# Reading a nanobody interface on a DUF4160 protein

The target is a DUF4160 domain-containing protein from Bacteroidales, and the sequence shown may be just one domain of it. The binding site combines a helical face with a neighbouring strand and its loops.

Target sequence: MPTIFEIFGLRFFFYSDEHRPIHVHVVKGDDDAKIQIEDEVKLVYNHGLKAKDLKRALELAGMYKEDIINVWNEYH

Starting nanobody (VHH, 125 residues): QVQLQESGGGLVQAGGSLRLSCAASGGSFILLIMGWFRQAPGKEREFVAASSGMDGSTYYADSVRGRFTISRDNAKNTVYLEMNSLKPEDTAVYYCAASPNFDGGVDRPERYEFWGQGTQVTVSS

Folding the sequences together gives this model.
């Protein structure tokens, strides 16, 4: 499970299994979310991230979408 | 994964200048904090400078502030340390380091996951 980056207490990472569409997992404490980044950035699910943290996660995923995809391609 | 290679070290007289380079490969450069540390014989590794990929912030140890400049070229995946007004006390092996963790601790070597092999800087009096 390589970490892509971590900021504001939010850790962005991939699981080892490879499933398209391309997505990233975000964790903070016991809470997590899954964000699809292939074609468009959209929330797949949110398990407990507060609204402020979720908004940040979506913004960061959008801002660094191409960089996250480049890391995905390195592992897959 | 991320691999770092320093270059540009050497012998220089006090008051002189050197520019160190650190080329990164693997991962995504913009998603890394890049740092420079140094270690003189018999001393612990000391923070020198760091550059954040995301927000462009730079950080310096008090001992080098005003004399050293860290910069980065995202197109070349390279970070630089321009060292001016060098003193004999700057003599050390200089290490490039990288971390994907942007939450504080830029001056702590244990927070950096990836390290280069180091380049020697020797400042003669």
């Amino acid at each position: 499970m390589p970490t892509i980056f971590e900021i504001f207490g939010l850790r962005f990472f991939f699981y080892s299994d490879e499933h398209r569409p391309i997505h990233v997992h975000v964790v903070k404490g016991d809470d997590d979310a899954k964000i699809q980044i292939e074609d468009e950035v959209k929330l797949v699910y949110n398990h407990g991230l507060k609204a402020k943290d979720l908004k940040r996660a979506l913004e960061l995923a959008g801002m660094y979408k191409e960089d996250i995809i480049n890391v995905w391609n390195e592992y897959h | 994964q991320v691999q770092l290679q320093e270059s540009g070290g050497g012998l220089v007289q006090a008051g002189g200048s050197l520019r160190l380079s650190c080329a990164a490969s693997g991962g995504s450069f913009i998603l890394l904090i890049m740092g420079w540390f140094r270690q003189a014989p018999g001393k612990e590794r000391e923070f020198v400078a760091a550059s954040s990929g995301m927000d462009g912030s730079t950080y310096y140890a008090d001992s080098v502030r005003g004399r050293f400049t860290i910069s980065r070229d995202n197109a070349k995946n390279t970070v630089y340390l321009e060292m001016n007004s060098l003193k004999p006390e700057d003599t050390a092996v200089y290490y490039c380091a990288a971390s994907p963790n942007f939450d504080g601790g830029v001056d702590r070597p244990e927070r950096y996951e990836f390290w280069g092999q180091g380049t020697q800087v020797t400042v003669s009096s």

Numbering runs sequentially along each chain rather than following an antibody scheme. All structures and binding effects here are inferred by computation, not measured.

The target's helical face offers Y64, D67, I68, N70, V71, E74 and Y75, while the strand region runs from T3 to G9. At the start, the nanobody's CDR1 lies against the helix, M54 of CDR2 rests on target F5 and Y64, and CDR3 forms backbone hydrogen bonds with target E6. Framework residue Q1 reaches target Y75.

Every swap is in the nanobody. Each mutant is built on the incumbent, the best design so far, and its swaps are carried forward only if it outranks that design.

## L31F/P100L/F102Q

What happens when CDR1 gains an aromatic ring at 31, while CDR3 takes leucine at 100 and glutamine at 102?

Result: The mutant is expected to be a stronger binder, and it becomes the incumbent.

L31 touched target F5, Y64 and D67. F31 keeps these and also reaches I4, I68 and V71, apparently filling a hydrophobic patch between strand and helix. L100 and Q102 preserve the backbone bonds to target E6, and Q102 still lies against I7. Elsewhere, binder M54 gains a backbone hydrogen bond to target Y64, while binder S28 loses its bond to D67. The ring is a tempting explanation, but the swaps arrive together.

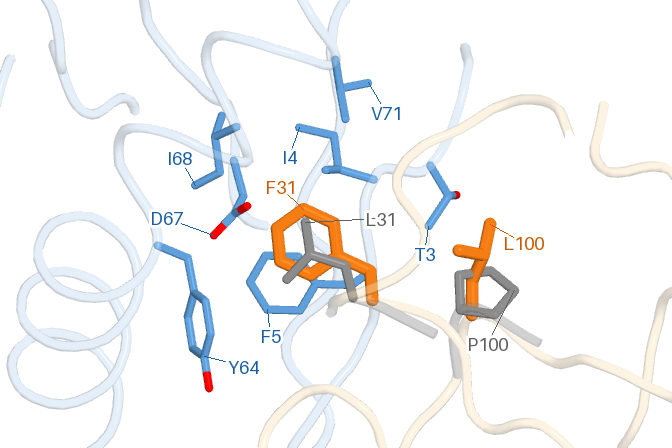
L31F and P100L near target T3, I4, F5, Y64, D67, I68 and V71, with old side chains gray, new ones orange and target residues blue. These views use one predicted model apiece and draw its polar contacts as dashes; the text counts only contacts that most of the models share.

## F31L/L100P

How does the design fare with positions 31 and 100 restored and Q102 retained?

Result: The reversal is predicted to impair binding, so the incumbent stays.

L31 gives up target I4, I68 and V71, and the bond from binder M54 to Y64 disappears. P100 touches target T3 and keeps the E6 backbone bond. Binder S28 regains its bond to D67 and Q102 settles against E6, without making up the difference. F31 and L100 therefore matter as a pair, though their shares remain unknown.

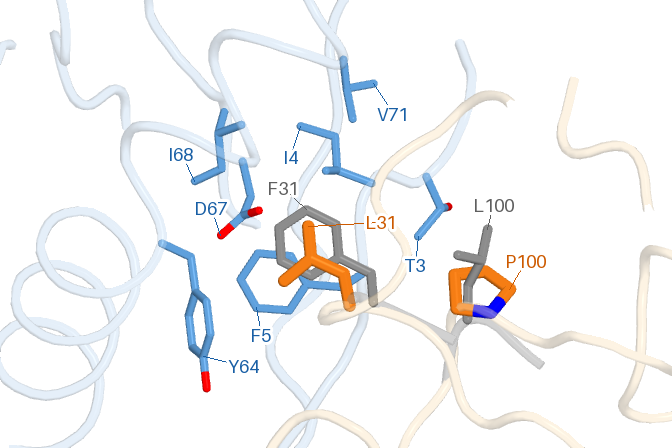
F31L and L100P beside target I4, F5, Y64, D67, I68 and V71.

## F31I/L100H/D103L

What follows from a branched side chain at 31, histidine at 100 and leucine for the acid at 103?

Result: These swaps are expected to hurt greatly and are dropped.

The pose shifts. I31 reaches only target F5, Y64 and D67, while H100 touches I4 and V71 but loses the E6 backbone bond. D103 lay against target I7 and F8 and hydrogen-bonded to the backbone of F8 and G9. L103 merely rests on E6. Removing a charge clash with E6 sounds attractive, but a leucine side chain cannot accept hydrogen bonds.

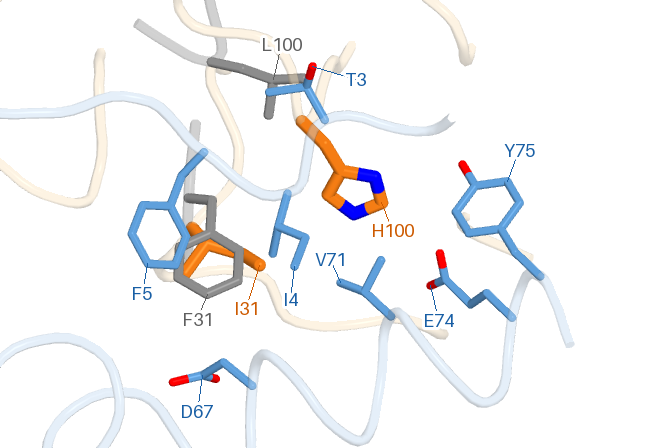
F31I and L100H with target T3, I4, F5, D67, V71, E74 and Y75.

## G26L/G27F/N101Y

What do larger side chains do in place of two CDR1 glycines and a CDR3 asparagine?

Result: The combination is predicted to be strongly deleterious, leaving the incumbent in place.

G26 only grazed target E74, and L26 finds no lasting contact. F27 leans on E74 and Y75 but lacks the backbone bond that G27 made to E74. Y101 touches E6, as N101 did. Glycine allows backbone shapes that other residues resist, so loop strain may add to the cost of the lost bond.

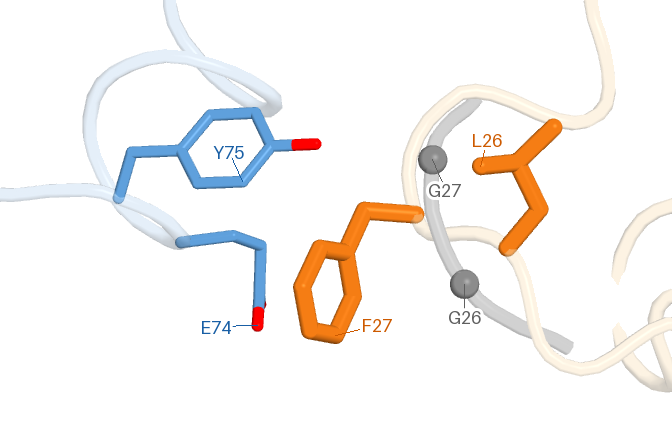
G27F and G26L near target E74 and Y75.

## G27S/N101S

How does the interface respond to serine at both 27 and 101?

Result: The pair is predicted to improve binding, and this mutant takes over as the incumbent.

S27 keeps the backbone bond to target E74, adds a side-chain hydrogen bond to it, and nestles against N70, V71 and E74. S101 retains the contact with target E6 and now hydrogen-bonds to it. Binder L100 also comes to rest on T3. Each serine offers a small hydroxyl donor to a glutamate, a plausible source of the gain, although neither is tested alone.

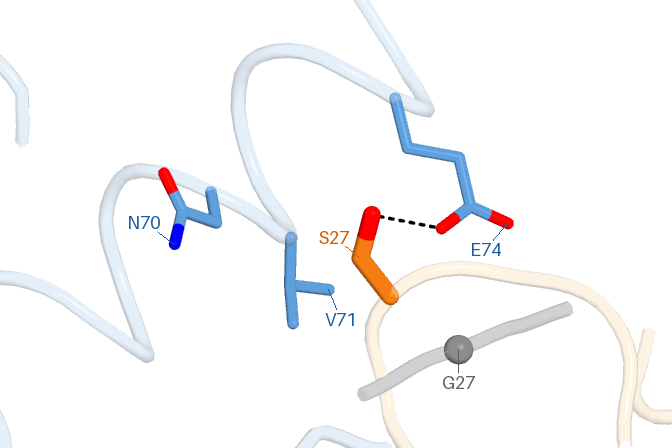
G27S beside target N70, V71 and E74.

## I30T/F31N/L100Y

What if positions 30 and 31 turn polar and position 100 becomes tyrosine?

Result: The mutant is expected to be a far weaker binder and is discarded.

No reliable pose emerges, so its contacts cannot be read. In the incumbent, I30 touches target D67, F31 covers the hydrophobic patch and L100 lies by T3 and E6. Asparagine is a poor chemical match for that patch, but this explanation remains conjecture.

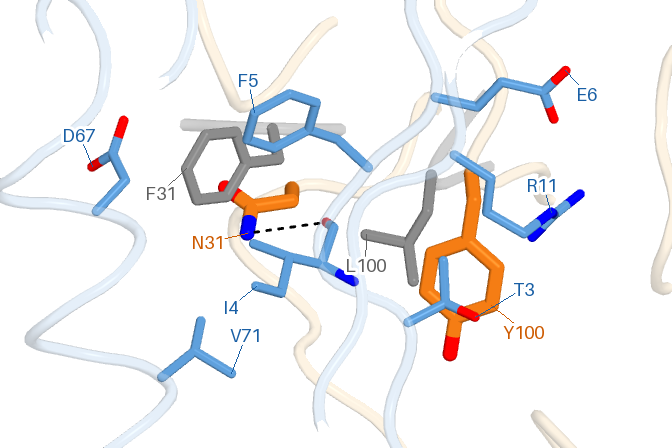
F31N and L100Y with target T3, I4, F5, E6, R11, D67 and V71.

## S28W/Q102L/D103I

What comes of tryptophan at 28 together with aliphatic residues at 102 and 103?

Result: These swaps are predicted to be very harmful, and none is kept.

Where S28 only brushed target V71, W28 contacts I4, V71 and E74 and hydrogen-bonds to the T3 backbone. However, L102 loses the E6 backbone bond and the I7 contact, and I103 touches E6 instead of bonding to F8 and G9. New surface in CDR1 seems unable to repay the loss of CDR3's hold on the strand.

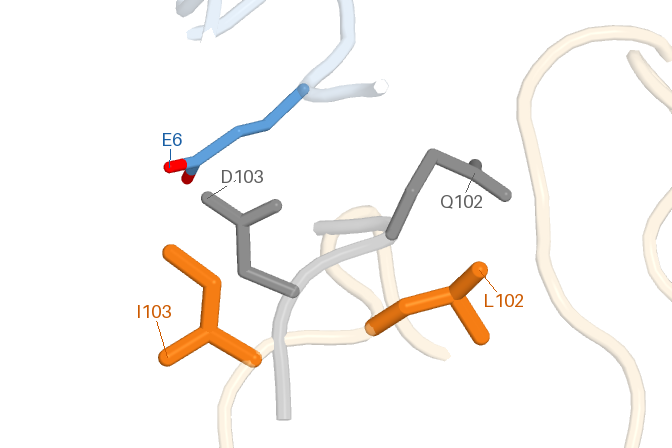
D103I and Q102L near target E6, with the old binder laid onto the new pose.

## G26D/S27G/Q102N

What is the effect of an acid at 26, glycine back at 27 and a shorter amide at 102?

Result: Together they are expected to hurt badly, so the incumbent holds.

D26 puts negative charge near target E74. G27 keeps only its backbone bond to E74, giving up serine's other contacts. N102 preserves the glutamine's contacts and adds a bond to the E6 backbone, but binder S101 disengages from E6. Repulsion and the loss of both serine bonds probably outweigh that addition.

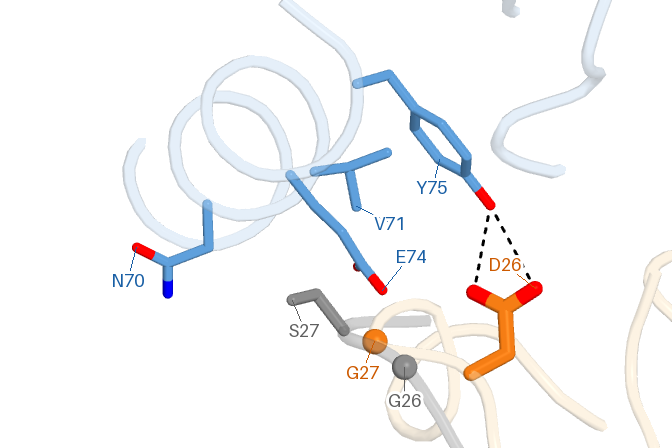
S27G and G26D beside target N70, V71, E74 and Y75.

## I30F/L100F

How do phenylalanines compare with the aliphatic residues at 30 and 100?

Result: The mutant is expected to be a weaker binder and is set aside.

F30 adds target Y64 to the existing D67 contact, and F100 keeps leucine's contacts with T3 and E6. The losses lie elsewhere: binder S27 leaves target N70, and S101 no longer hydrogen-bonds to E6. The rings may nudge their neighbours out of position.

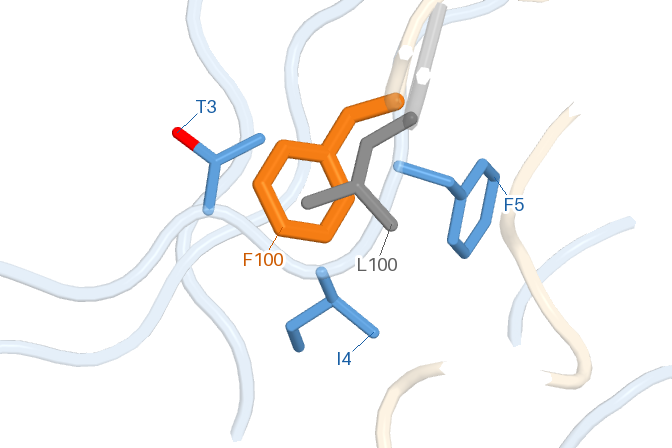
L100F next to target T3, I4 and F5.

## S28G/S101A

What happens when the serines at 28 and 101 lose their hydroxyls?

Result: The change is predicted to impair binding severely and is not carried forward.

G28 skims target V71 just as S28 did. A101 cannot form serine's hydrogen bond to target E6 and hardly reaches it. Binder D103 is no longer close to E6, yet that relief does not rescue the mutant. The missing bond is the clearest suspect, though glycine may also loosen CDR1.

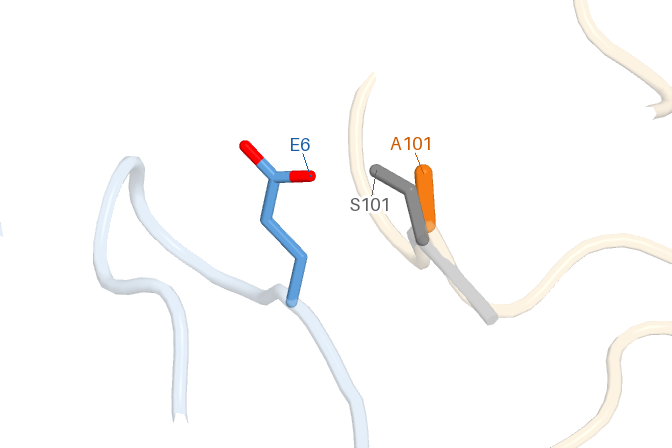
S101A beside target E6.

## S27G/M54L/L100P

Where does leucine at 54 lead when positions 27 and 100 return to their starting residues?

Result: This set is predicted to be highly deleterious, and the incumbent remains.

G27 again retains only its backbone bond to target E74. L54 keeps F5 and Y64 and adds I7, but loses methionine's backbone bond to Y64. P100 matches leucine's contacts. Lost hydrogen bonds in CDR1 and CDR2 offer a likely explanation.

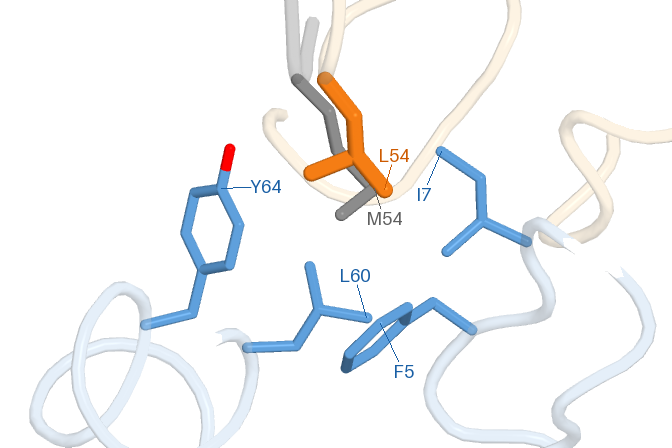
M54L among target F5, I7, L60 and Y64.

## S27D/S101G

How do aspartate at 27 and glycine at 101 compare with the serines?

Result: The mutant is expected to be a much weaker binder and is rejected.

D27 still touches target N70 and V71 and keeps the backbone bond to E74, but it faces that glutamate with a like charge instead of a donor. G101 all but leaves target E6, and binder D103 slips off F8. Both glutamates lose a side-chain partner, which probably explains much of the drop.

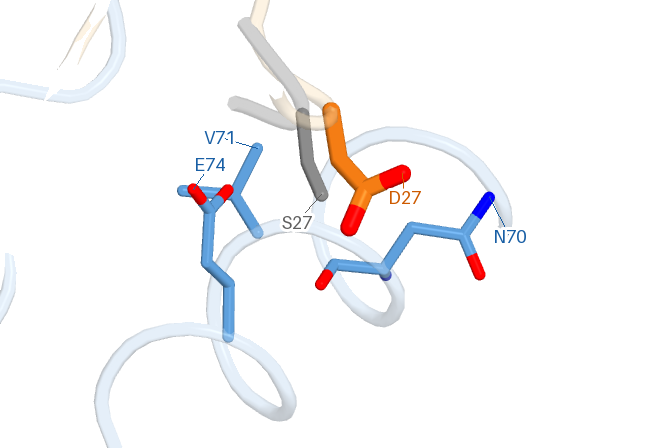
S27D near target N70, V71 and E74.

## M54Y/S101H

What do tyrosine at 54 and histidine at 101 bring?

Result: They are expected to hurt substantially, and the incumbent is unchanged.

Y54 trades target F5 for I7 and F8 while keeping its contact and backbone bond with Y64. H101 touches and hydrogen-bonds to E6, as serine did. Apart from the loss of F5, the contacts do little to explain so large a decline.

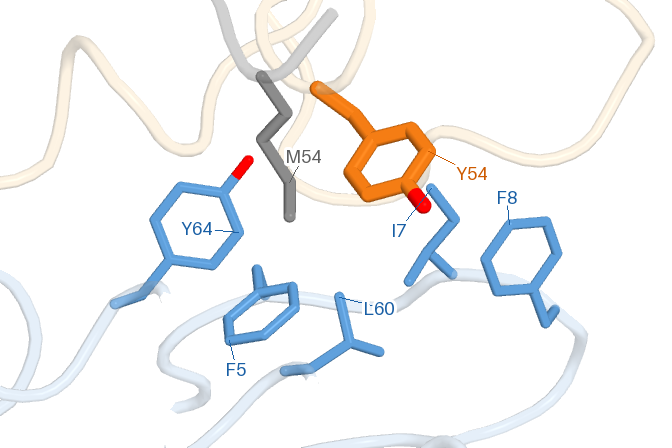
M54Y with target F5, I7, F8, L60 and Y64.

## G26H/S27Q/F31W

How does CDR1 respond to larger residues at 26, 27 and 31?

Result: The trio is predicted to be very harmful and is not adopted.

H26 grazes target Y75 instead of E74. Q27 touches E74 but loses the hydrogen bonds to it and the contacts with N70 and V71. W31 reaches the same residues as F31, so its extra bulk finds no new partner. Binder S101 also loses its bond to E6. The lost bonds look responsible, though tryptophan could contribute by crowding.

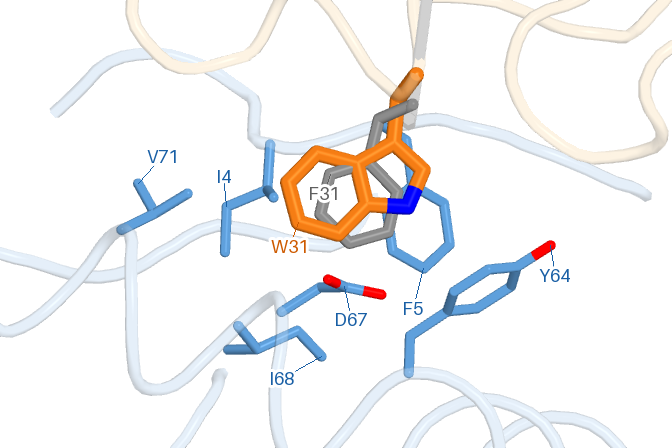
F31W against target I4, F5, Y64, D67, I68 and V71.

## L100P/S101R

What happens with proline at 100 and a positive charge at 101, next to target E6?

Result: The swaps are predicted to impair binding, so the incumbent stands.

P100 keeps the T3 contact and E6 backbone bond. R101 lies against E6 but forms neither a salt bridge nor serine's hydrogen bond. Binder Q102 gains contact with E6, and D103 is no longer near it. Opposite charges alone seem insufficient without suitable geometry.

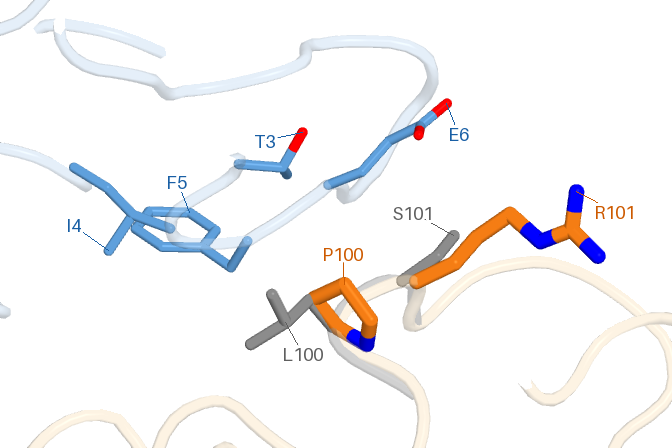
L100P and S101R beside target T3, I4, F5 and E6.

## L100I/Q102K/D103E

What follows when CDR3 takes isoleucine at 100, lysine at 102 and a longer acid at 103?

Result: The mutant is expected to be a far weaker binder, and its swaps are dropped.

I100 keeps target T3, but both it and K102 lose their backbone bonds to E6, and K102 leaves I7. E103 scarcely reaches F8 and lacks aspartate's bonds to the loop. Binder S101 trades its side-chain bond to E6 for a backbone one, and S27 loses its side-chain bond to E74. Even modest chemical changes appear able to upset the strand pairing.

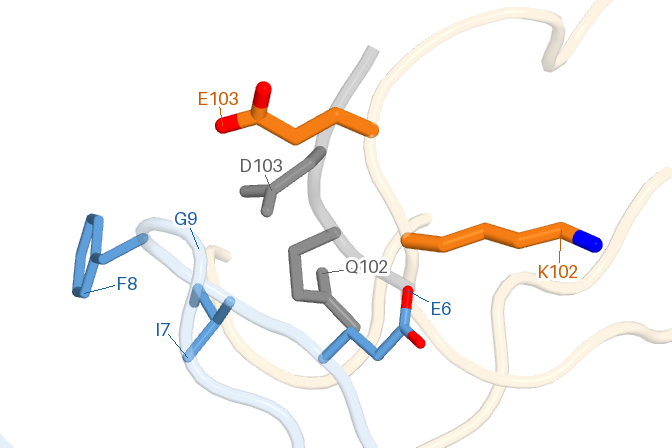
D103E and Q102K near target E6, I7, F8 and G9.

## What this target wants

The best design overall carries G27S/L31F/P100L/N101S/F102Q. It is expected to be a much stronger binder than the start, and its interface is predicted with confidence.

Final sequence: QVQLQESGGGLVQAGGSLRLSCAASGSSFIFLIMGWFRQAPGKEREFVAASSGMDGSTYYADSVRGRFTISRDNAKNTVYLEMNSLKPEDTAVYYCAASLSQDGGVDRPERYEFWGQGTQVTVSS

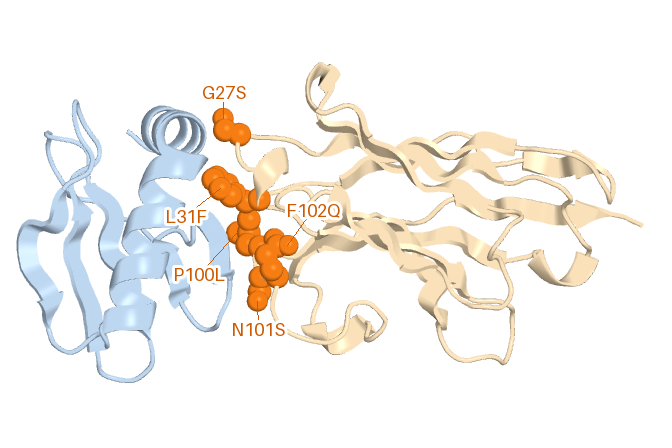
The final complex, with the target pale blue, the binder pale orange and side chains that differ from the start as orange spheres.

Because the swaps come in groups, preferences at single positions are inferences. The predictions favor phenylalanine at binder position 31, spanning the patch around target I4, F5, Y64, I68 and V71, with I30 on D67 and M54 on F5 and Y64. They favor small hydroxyl donors at 27 and 101, facing target E74 and E6. In CDR3, they favor L100 and Q102 pairing with the E6 backbone, and D103 bonding to the backbone of F8 and G9 despite the nearby like charge.

The predictions argue against acids or bulky residues at 26 and 27, smaller or polar residues at 31, and replacing D103. Above all, they disfavor extra packing gained at the expense of the hydrogen bonds to target E6, E74 and the F8–G9 loop.